Scientist: The target is F0F1 ATP synthase subunit epsilon from an unclassified Spiroplasma, possibly just one domain of it: MDSLEMRIVTPNGVFCDKLKIEQVTLPSTNGQITLLKNHMSLIGGLQLSYMKVKESKSKDFRYIHVHRGIFELDKNSLTIVTQNAYDVDSQGYKPNQK
The starting binder is a 115-residue nanobody, numbered, like the target, straight along the chain: QVQLQESGGGLVQAGGSLRLSCAVSGISLTALINYWYRQAPGKQRELVAIIFTSGRTAYADSAKGRFTISRDNTKNTVYLQMDNLKPEDTAVYYCNALRSKTAYWGQGTQVTVSS

Backbone model:
């Protein structure tokens, strides 16, 4: 049984690669969508907002800001191509910008 | 030593067409996500089109219906067919490839669309 893996790409490089996750809720242009392993294949657009990510073997959610972009889920491989990505808190704000 | 070499840019009248090519050496296309960015003077780089390892494609709103990304795995080459070109399409177009943690990009090819 394959795990769900996520990769996020920006024009400046790879934000993360083959990150093992249990689920992700992402801000699609058609509304929030939650993706789990063995989900049917789909392609969609991203809105400027943040994703809620449950990493494998983690007790806490991770929140990642994304700009407009495109995602594809196929065979437990989730690829997100966006204009910007960075970690945020559960409210969508950057933790400590200093 | 992966290399990407863009070609096919140039000057074209509005309403015309161009096909950009991106020849990839040093790695097979089947392991890559390929995409095109463009950058107009004084503007941010923008994603134009992407082709995933699955072969599925997606486009930015500005390109939908006019541009088509494709690849020929036997020639290890990615293409961007651009139809019904407009002056606002004037930009340097960059081919990009992604493998694991490494992004590769070419030097760019200039596309100029005259009114």
């Amino acid at each position: 049984m394959d795990s769900l893996e996520m990769r996020i790409v920006t024009p400046n490089g790879v934000f993360c690669d083959k990150l093992k996750i249990e689920q992700v809720t992402l801000p699609s242009t058609n509304g929030q969508i939650t993706l789990l392993k063995n989900h049917m294949s789909l392609i969609g657009g991203l809105q400027l907002s943040y994703m809620k990510v449950k990493e494998s073997k983690s007790k806490d959610f991770r929140y990642i800001h994304v700009h407009r972009g495109i995602f594809e889920l196929d065979k437990n491989s989730l690829t997100i191509v966006t204009q910007n990505a960075y970690d945020v808190d559960s409210q969508g704000y950057k933790p400590n910008q200093k | 030593q992966v290399q990407l070499q863009e070609s096919g840019g140039g000057l074209v009248q509005a309403g015309g067409s161009l096909r950009l090519s991106c020849a990839v050496s040093g790695i097979s296309l089947t392991a890559l996500i390929n995409y095109w960015y463009r950058q107009a003077p004084g503007k941010q780089r923008e994603l134009v089109a992407i082709i995933f390892t699955s072969g599925r494609t997606a486009y930015a709103d500005s390109a939908k219906g006019r541009f088509t990304i494709s690849r020929d795995n036997t020639k290890n080459t990615v293409y961007l067919q651009m139809d019904n070109l407009k002056p606002e399409d004037t930009a340097v177009y960059y081919c990009n490839a992604l493998r694991s943690k490494t992004a590769y990009w070419g030097q760019g090819t200039q596309v100029t669309v005259s009114s």
Every structure and every binding result we discuss is computed by a model; none has been measured.

Scientist: Take F52Y first. The binder's F52 sits in CDR2 and packs against the target's I43, I70, E72 and T79. What's the likely effect of swapping it for tyrosine?

Colleague: Likely a loss in binding, so the start remains the running best. The model can't settle on a position for Y52, so I can't list contacts for it. My inference is that tyrosine's added hydroxyl suits this largely greasy patch less well than a plain phenyl ring.

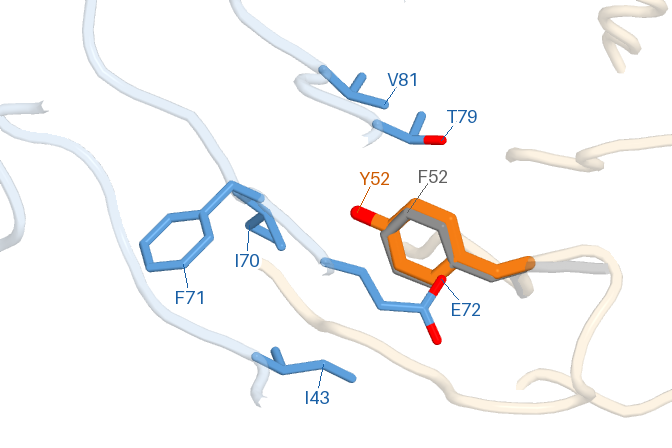
Close-up of F52Y laid onto the earlier design's pose, with the old side chain in gray, the new one in orange, and the target's I43, I70, F71, E72, T79 and V81 in blue. Throughout, dashed lines are the polar contacts of just the one model drawn; only those that persist from model to model count as bonds in the text.

Scientist: Next is A58G, at the far end of CDR2. The binder's A58 packs its small methyl group on the target's I70. Can the A58G variant out-bind the running best?

Colleague: Yes, it can, and by a large predicted margin, so A58G is carried forward. G58 itself only grazes the target's I43 and I70. The new contacts are in the binder's framework: R45 makes a backbone H-bond to the target's Q83, E46 packs on Q83, and L47 packs on G69. Perhaps the smaller residue leaves its neighbours room to settle against the target.

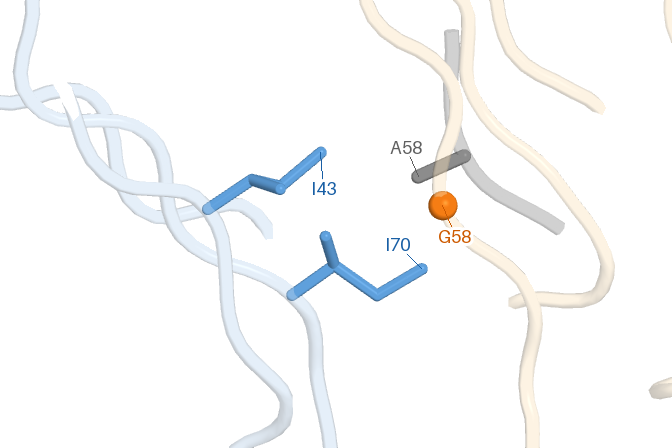
Close-up of A58G, with the target's I43 and I70.

Scientist: With G58 in place, the binder's R56 in CDR2 packs on the target's E72 and forms salt bridges with E72 and D74. Is R56T favourable or unfavourable for binding?

Colleague: Unfavourable, with a large predicted drop; R56 stays. T56 packs on the target's I43 instead, and the binder's E46 loses its packing on Q83. The likely reason is charge: threonine has none, so it can't replace the salt bridges to the two acids.

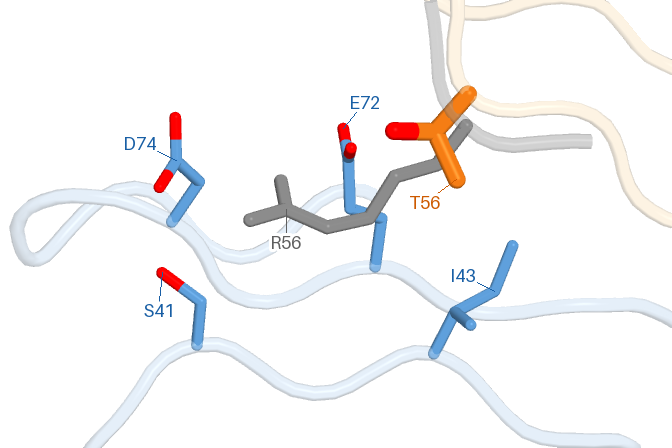
Close-up of R56T, with the target's S41, I43, E72 and D74.

Scientist: Now a triple, I50V/F52V/L98D. In the binder's CDR2, I50 packs on the target's I70 and V81, and F52 covers I43, I70, E72 and T79. In CDR3, L98 packs on R7 and V9. Does this variant weaken or strengthen the association of the binder with the target?

Colleague: It weakens it, by a wide margin in the predictions, and the running best is unchanged. None of the three new residues gets a reliable placement. Two of the mutations trim greasy side chains and the third puts a charge where leucine packed, so a loss is plausible, but the design can't say which mutation matters most.

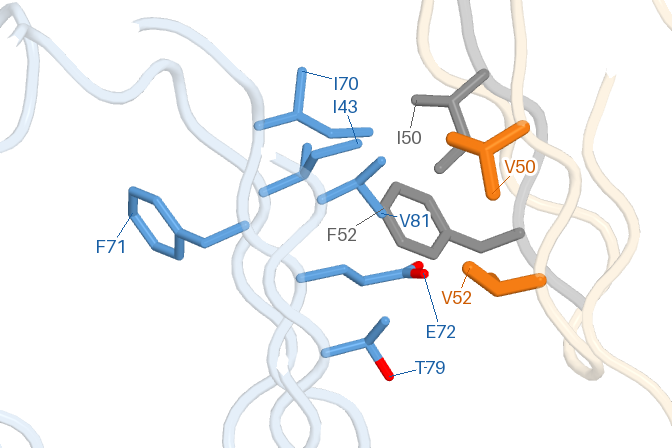
Close-up of F52V and I50V, with the target's I43, I70, F71, E72, T79 and V81.

Scientist: Then S54T, also in CDR2. The binder's S54 makes an H-bond to the target's E72. If we make S54T, do we lose affinity?

Colleague: No, affinity is predicted to hold at about the same level. With no clear gain, S54 stays for now. T54 keeps the H-bond to E72 and adds packing on E72 and D74. Threonine has serine's hydroxyl plus a methyl group, which probably explains why the bond survives, though the extra packing doesn't show up as better binding.

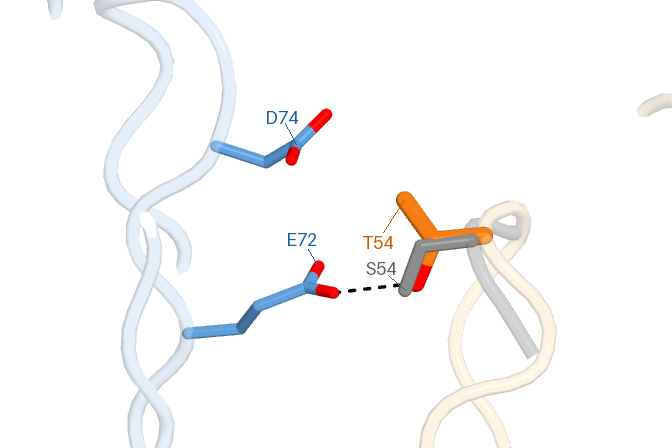
Close-up of S54T, with the target's E72 and D74.

Scientist: Let's return to F52Y, this time with G58 present. The binder's F52 still packs on the target's I43, I70, E72 and T79. Would the F52Y variant be a stronger or a weaker candidate for binding the target?

Colleague: Weaker, it seems, and by a large predicted margin this time; F52 stays. Again the model finds no dependable position for Y52. The same inference holds: the patch seems to prefer a phenyl ring without the polar group.

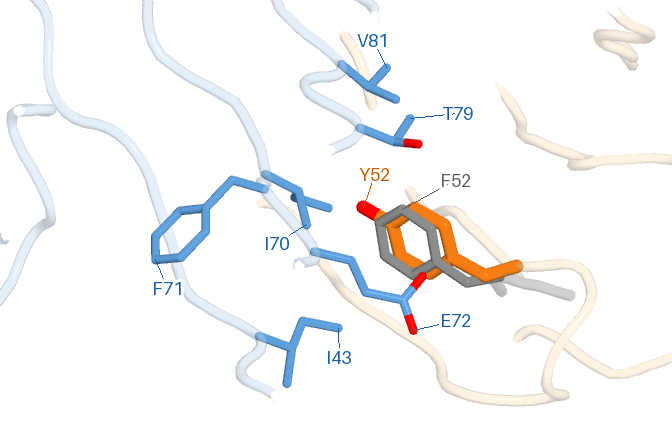
Close-up of F52Y in the design carrying G58, with the target's I43, I70, F71, E72, T79 and V81.

Scientist: Another triple: I33T/I50L/S54D. The binder's I33, in CDR1, packs on the target's T79; I50 packs on I70 and V81; S54 H-bonds to E72. What's the likely effect of all three together?

Colleague: Likely a large loss in binding, so none of them is kept. The predicted positions of T33, L50 and D54 are all too uncertain to read contacts from. One suspect is D54, which would bring a negative charge towards the target's negative E72, but the three mutations aren't separated here.

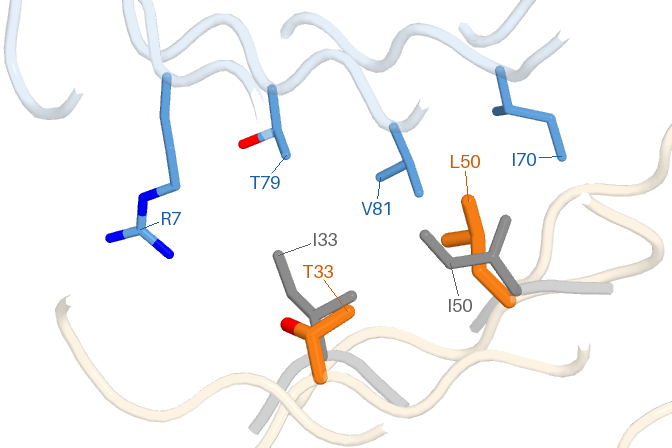
Close-up of I50L and I33T, with the target's R7, I70, T79 and V81.

Scientist: What about I50D alone? The binder's I50 packs on the target's I70 and V81. Can the I50D variant out-bind the running best?

Colleague: No, it falls far short in the predictions, and I50 stays. D50 has no trustworthy placement. A charged side chain is a poor match for two greasy target residues, which is the likely reason.

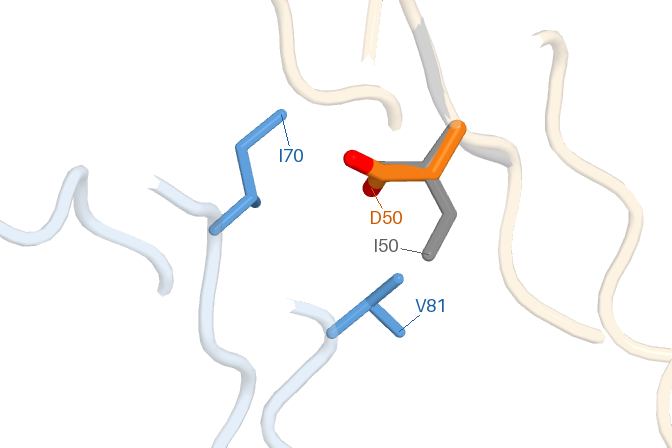
Close-up of I50D laid onto the earlier design's pose, with the target's I70 and V81.

Scientist: Back to position 56, with R56Y. The binder's R56 holds its salt bridges to the target's E72 and D74 and packs on E72. Is the mutation favourable or unfavourable for binding?

Colleague: Unfavourable, and strongly so by prediction; the arginine is kept. Y56 isn't placed with any confidence. Tyrosine is large but uncharged, so it presumably can't make up for the lost salt bridges.

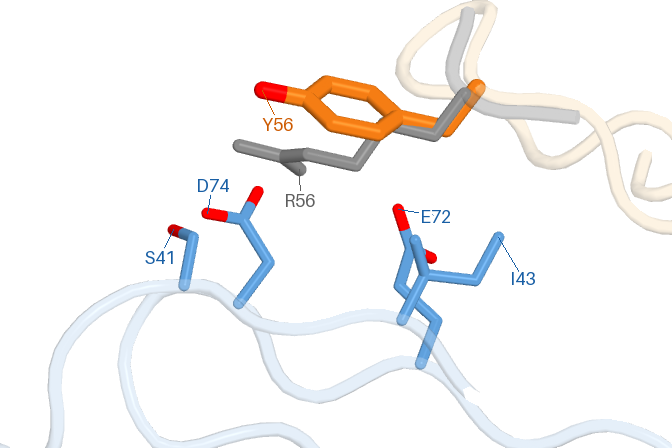
Close-up of R56Y, with the target's S41, I43, E72 and D74.

Scientist: And R56A, which cuts the same side chain down to a methyl group? The contacts at stake are again the salt bridges to the target's E72 and D74 and the packing on E72. Does it weaken or strengthen the association of the binder with the target?

Colleague: It weakens it, again with a large predicted loss, so R56 stays. A56 makes only slight contact with the target's I43 and E72. Alanine offers neither charge nor reach, which fits the results for threonine and tyrosine.

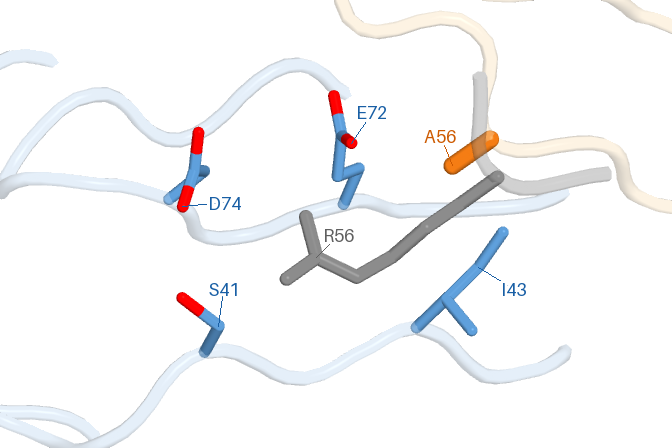
Close-up of R56A, with the target's S41, I43, E72 and D74.

Scientist: One position along is the binder's T57, still in CDR2, which just brushes the target's I43. If we make T57K, do we lose affinity?

Colleague: No, we gain it, according to the predictions, and T57K joins the running best. Yet K57 touches I43 as lightly as threonine did, so the contacts don't explain the gain. Lysine does add a positive charge to a loop that faces the target's acids, but no salt bridge from it is seen.

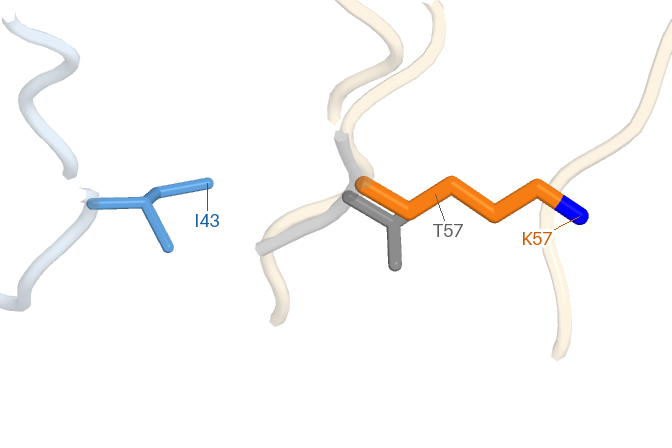
Close-up of T57K, with the target's I43.

Scientist: In CDR1, the binder's I33 packs on the target's T79. Would the I33V variant be a stronger or a weaker candidate for binding the target?

Colleague: Stronger, it seems; the predicted gain is clear, and I33V is carried forward. V33 itself has only a faint contact, with the target's R7. Elsewhere, the binder's L47 gains a backbone H-bond to Q83, and the side chain of W105 H-bonds to the backbone of P11. Valine is greasy like isoleucine but smaller, so the benefit may come through these neighbours rather than from V33 directly.

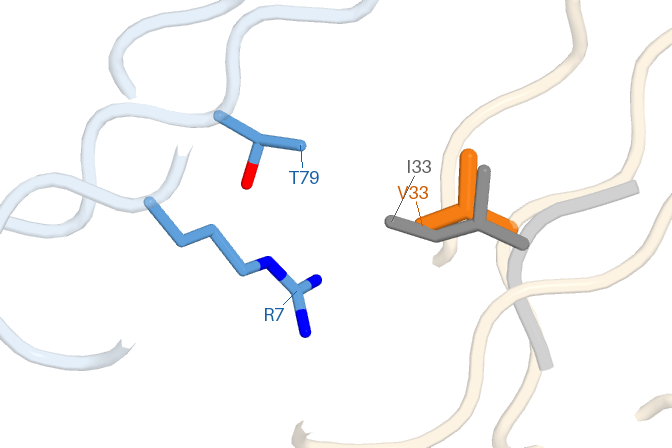
Close-up of I33V, with the target's R7 and T79.

Scientist: In CDR3, the binder's S100 lies near the target's R7 and D17 but hardly touches either. What's the likely effect of S100E?

Colleague: Likely no real change, so S100 stays. E100 makes a backbone H-bond to the target's R7. Since that bond doesn't use the side chain, the new negative charge appears to add little, even with an arginine close by.

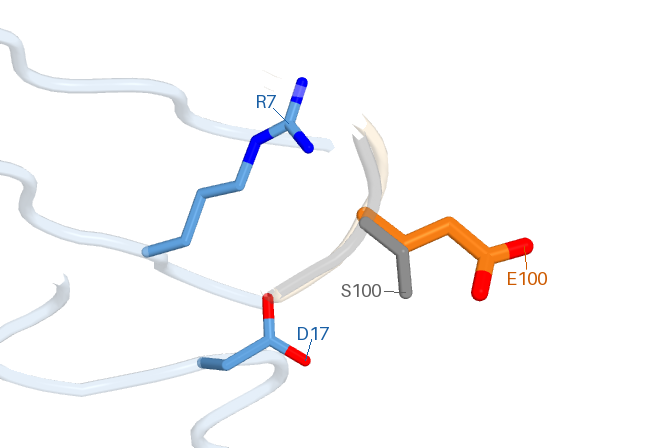
Close-up of S100E, with the target's R7 and D17.

Scientist: Further along CDR3, the binder's A103 makes slight contact with the target's V9 and V14. Can the A103L variant out-bind the running best?

Colleague: No, it ties in the predictions, and A103 is kept for now. L103 does pack on the target's V9 and G13, as you'd expect from a larger greasy side chain. That added contact just doesn't translate into a predicted gain by itself.

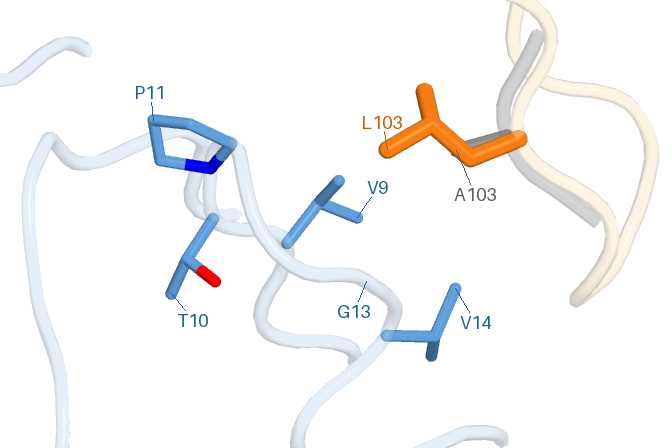
Close-up of A103L, with the target's V9, T10, P11, G13 and V14.

Scientist: Position 52 again, with F52P. In the running best, the binder's F52 packs on the target's I43, I70, F71, E72 and T79. Is proline favourable or unfavourable here?

Colleague: Unfavourable, with a large predicted loss; F52 stays. The model gives P52 no firm position. Proline is smaller and has no aromatic ring, so it probably can't cover the same patch.

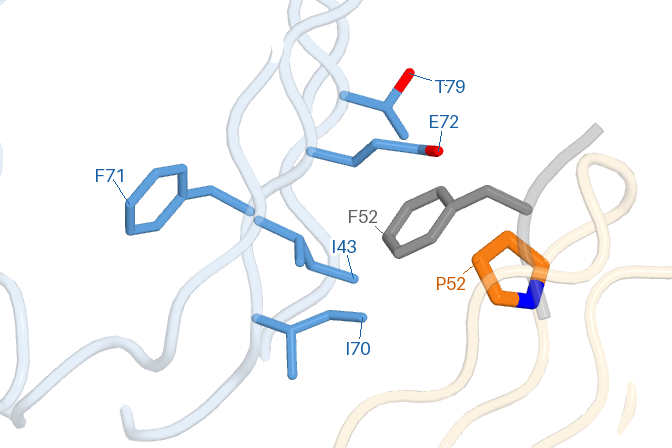
Close-up of F52P, with the target's I43, I70, F71, E72 and T79.

Scientist: Now Y35L/S54T/A103L together. The binder's Y35, in CDR1, packs on the target's V81; S54 H-bonds to E72; A103 lightly touches V9 and V14. Does this variant weaken or strengthen the association of the binder with the target?

Colleague: It strengthens it, by a plain predicted margin, and all three mutations are carried forward. L35 still packs on V81, T54 keeps its H-bond to E72 and packs on E72 and D74, and L103 packs on V9 and G13. The binder's R56 also gains packing on I43, and K101 on V14. In exchange, Y37 loses its H-bond to the backbone of T82, R45 its packing on P11, and L47 its packing on G69. S54T and A103L each looked neutral alone, S54T in an earlier background, so Y35L may help, or the three may work together; nothing here isolates it.

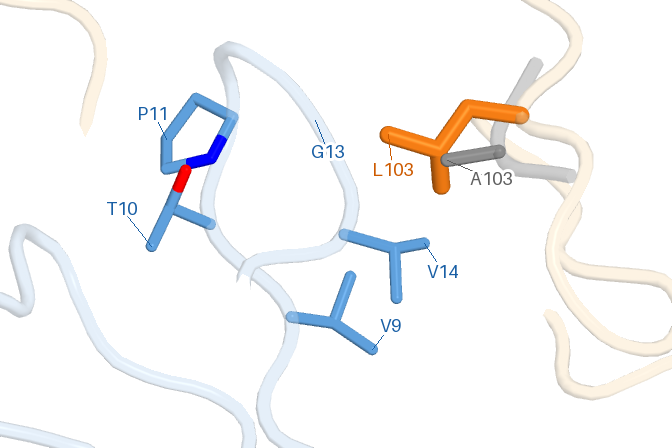
Close-up of A103L in the Y35L/S54T/A103L design, with the target's V9, T10, P11, G13 and V14.

Scientist: The binder's L35 now packs on the target's V81. If we make L35I, do we lose affinity?

Colleague: No, affinity is predicted to stay about the same, so L35 remains. I35 packs on V81 too. The two side chains are equally greasy and the same size, which likely makes them interchangeable here.

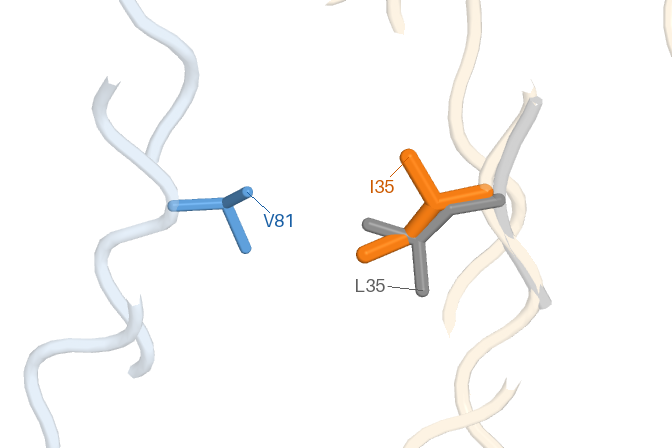
Close-up of L35I, with the target's V81.

Scientist: So which design ends up ahead?

Colleague: The one carrying I33V/Y35L/S54T/T57K/A58G/A103L. It is predicted to bind far better than the start, and its modelled interface is a confident one: QVQLQESGGGLVQAGGSLRLSCAVSGISLTALVNLWYRQAPGKQRELVAIIFTTGRKGYADSAKGRFTISRDNTKNTVYLQMDNLKPEDTAVYYCNALRSKTLYWGQGTQVTVSS

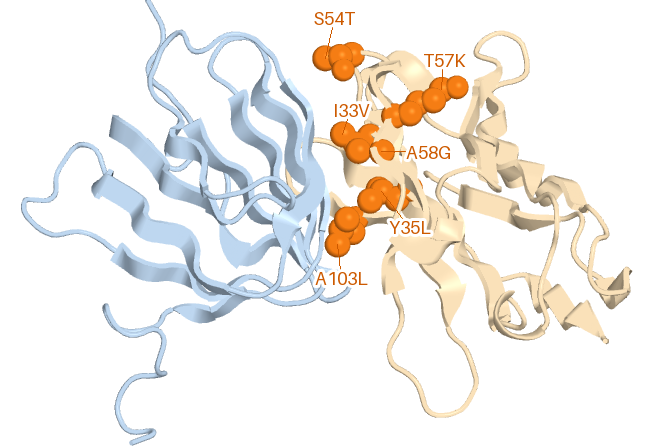
The whole final complex, with the target in pale blue, the binder in pale orange, and the side chains that differ from the start as orange spheres.

Scientist: What does this target want from a binder, then?

Colleague: The predictions favor a CDR2 that pairs greasy contacts with a positive charge. At 52, keep phenylalanine over the target's I43, I70, E72 and T79: tyrosine and proline both lose, and valine sits in a losing triple. At 50, keep isoleucine against I70 and V81. Aspartate alone is very costly there, while valine and leucine were only tried within losing triples.

Scientist: And the charged side?

Colleague: Keep arginine at 56 to pair with the target's E72 and D74; threonine, tyrosine and alanine all lose heavily. At 54, a small hydroxyl residue holds the H-bond to E72, and serine and threonine look equivalent alone. Aspartate is doubtful, seen only in a losing triple. Lysine at 57 is favored, for reasons the contacts don't show.

Scientist: What about size, and the other loops?

Colleague: Glycine beats alanine at 58. Valine beats isoleucine at 33, while threonine there appeared only in a losing triple. At 35, leucine and isoleucine both suit V81, though leucine's edge over tyrosine was never tested alone. In CDR3, leucine at 98 packs on the target's R7 and V9, and aspartate there is suspect but not isolated. Leucine at 103 adds contact without a gain of its own, and glutamate at 100 changes little. Above all, avoid giving up the ring at 52 or the positive charge at 56, or putting a negative charge at 50.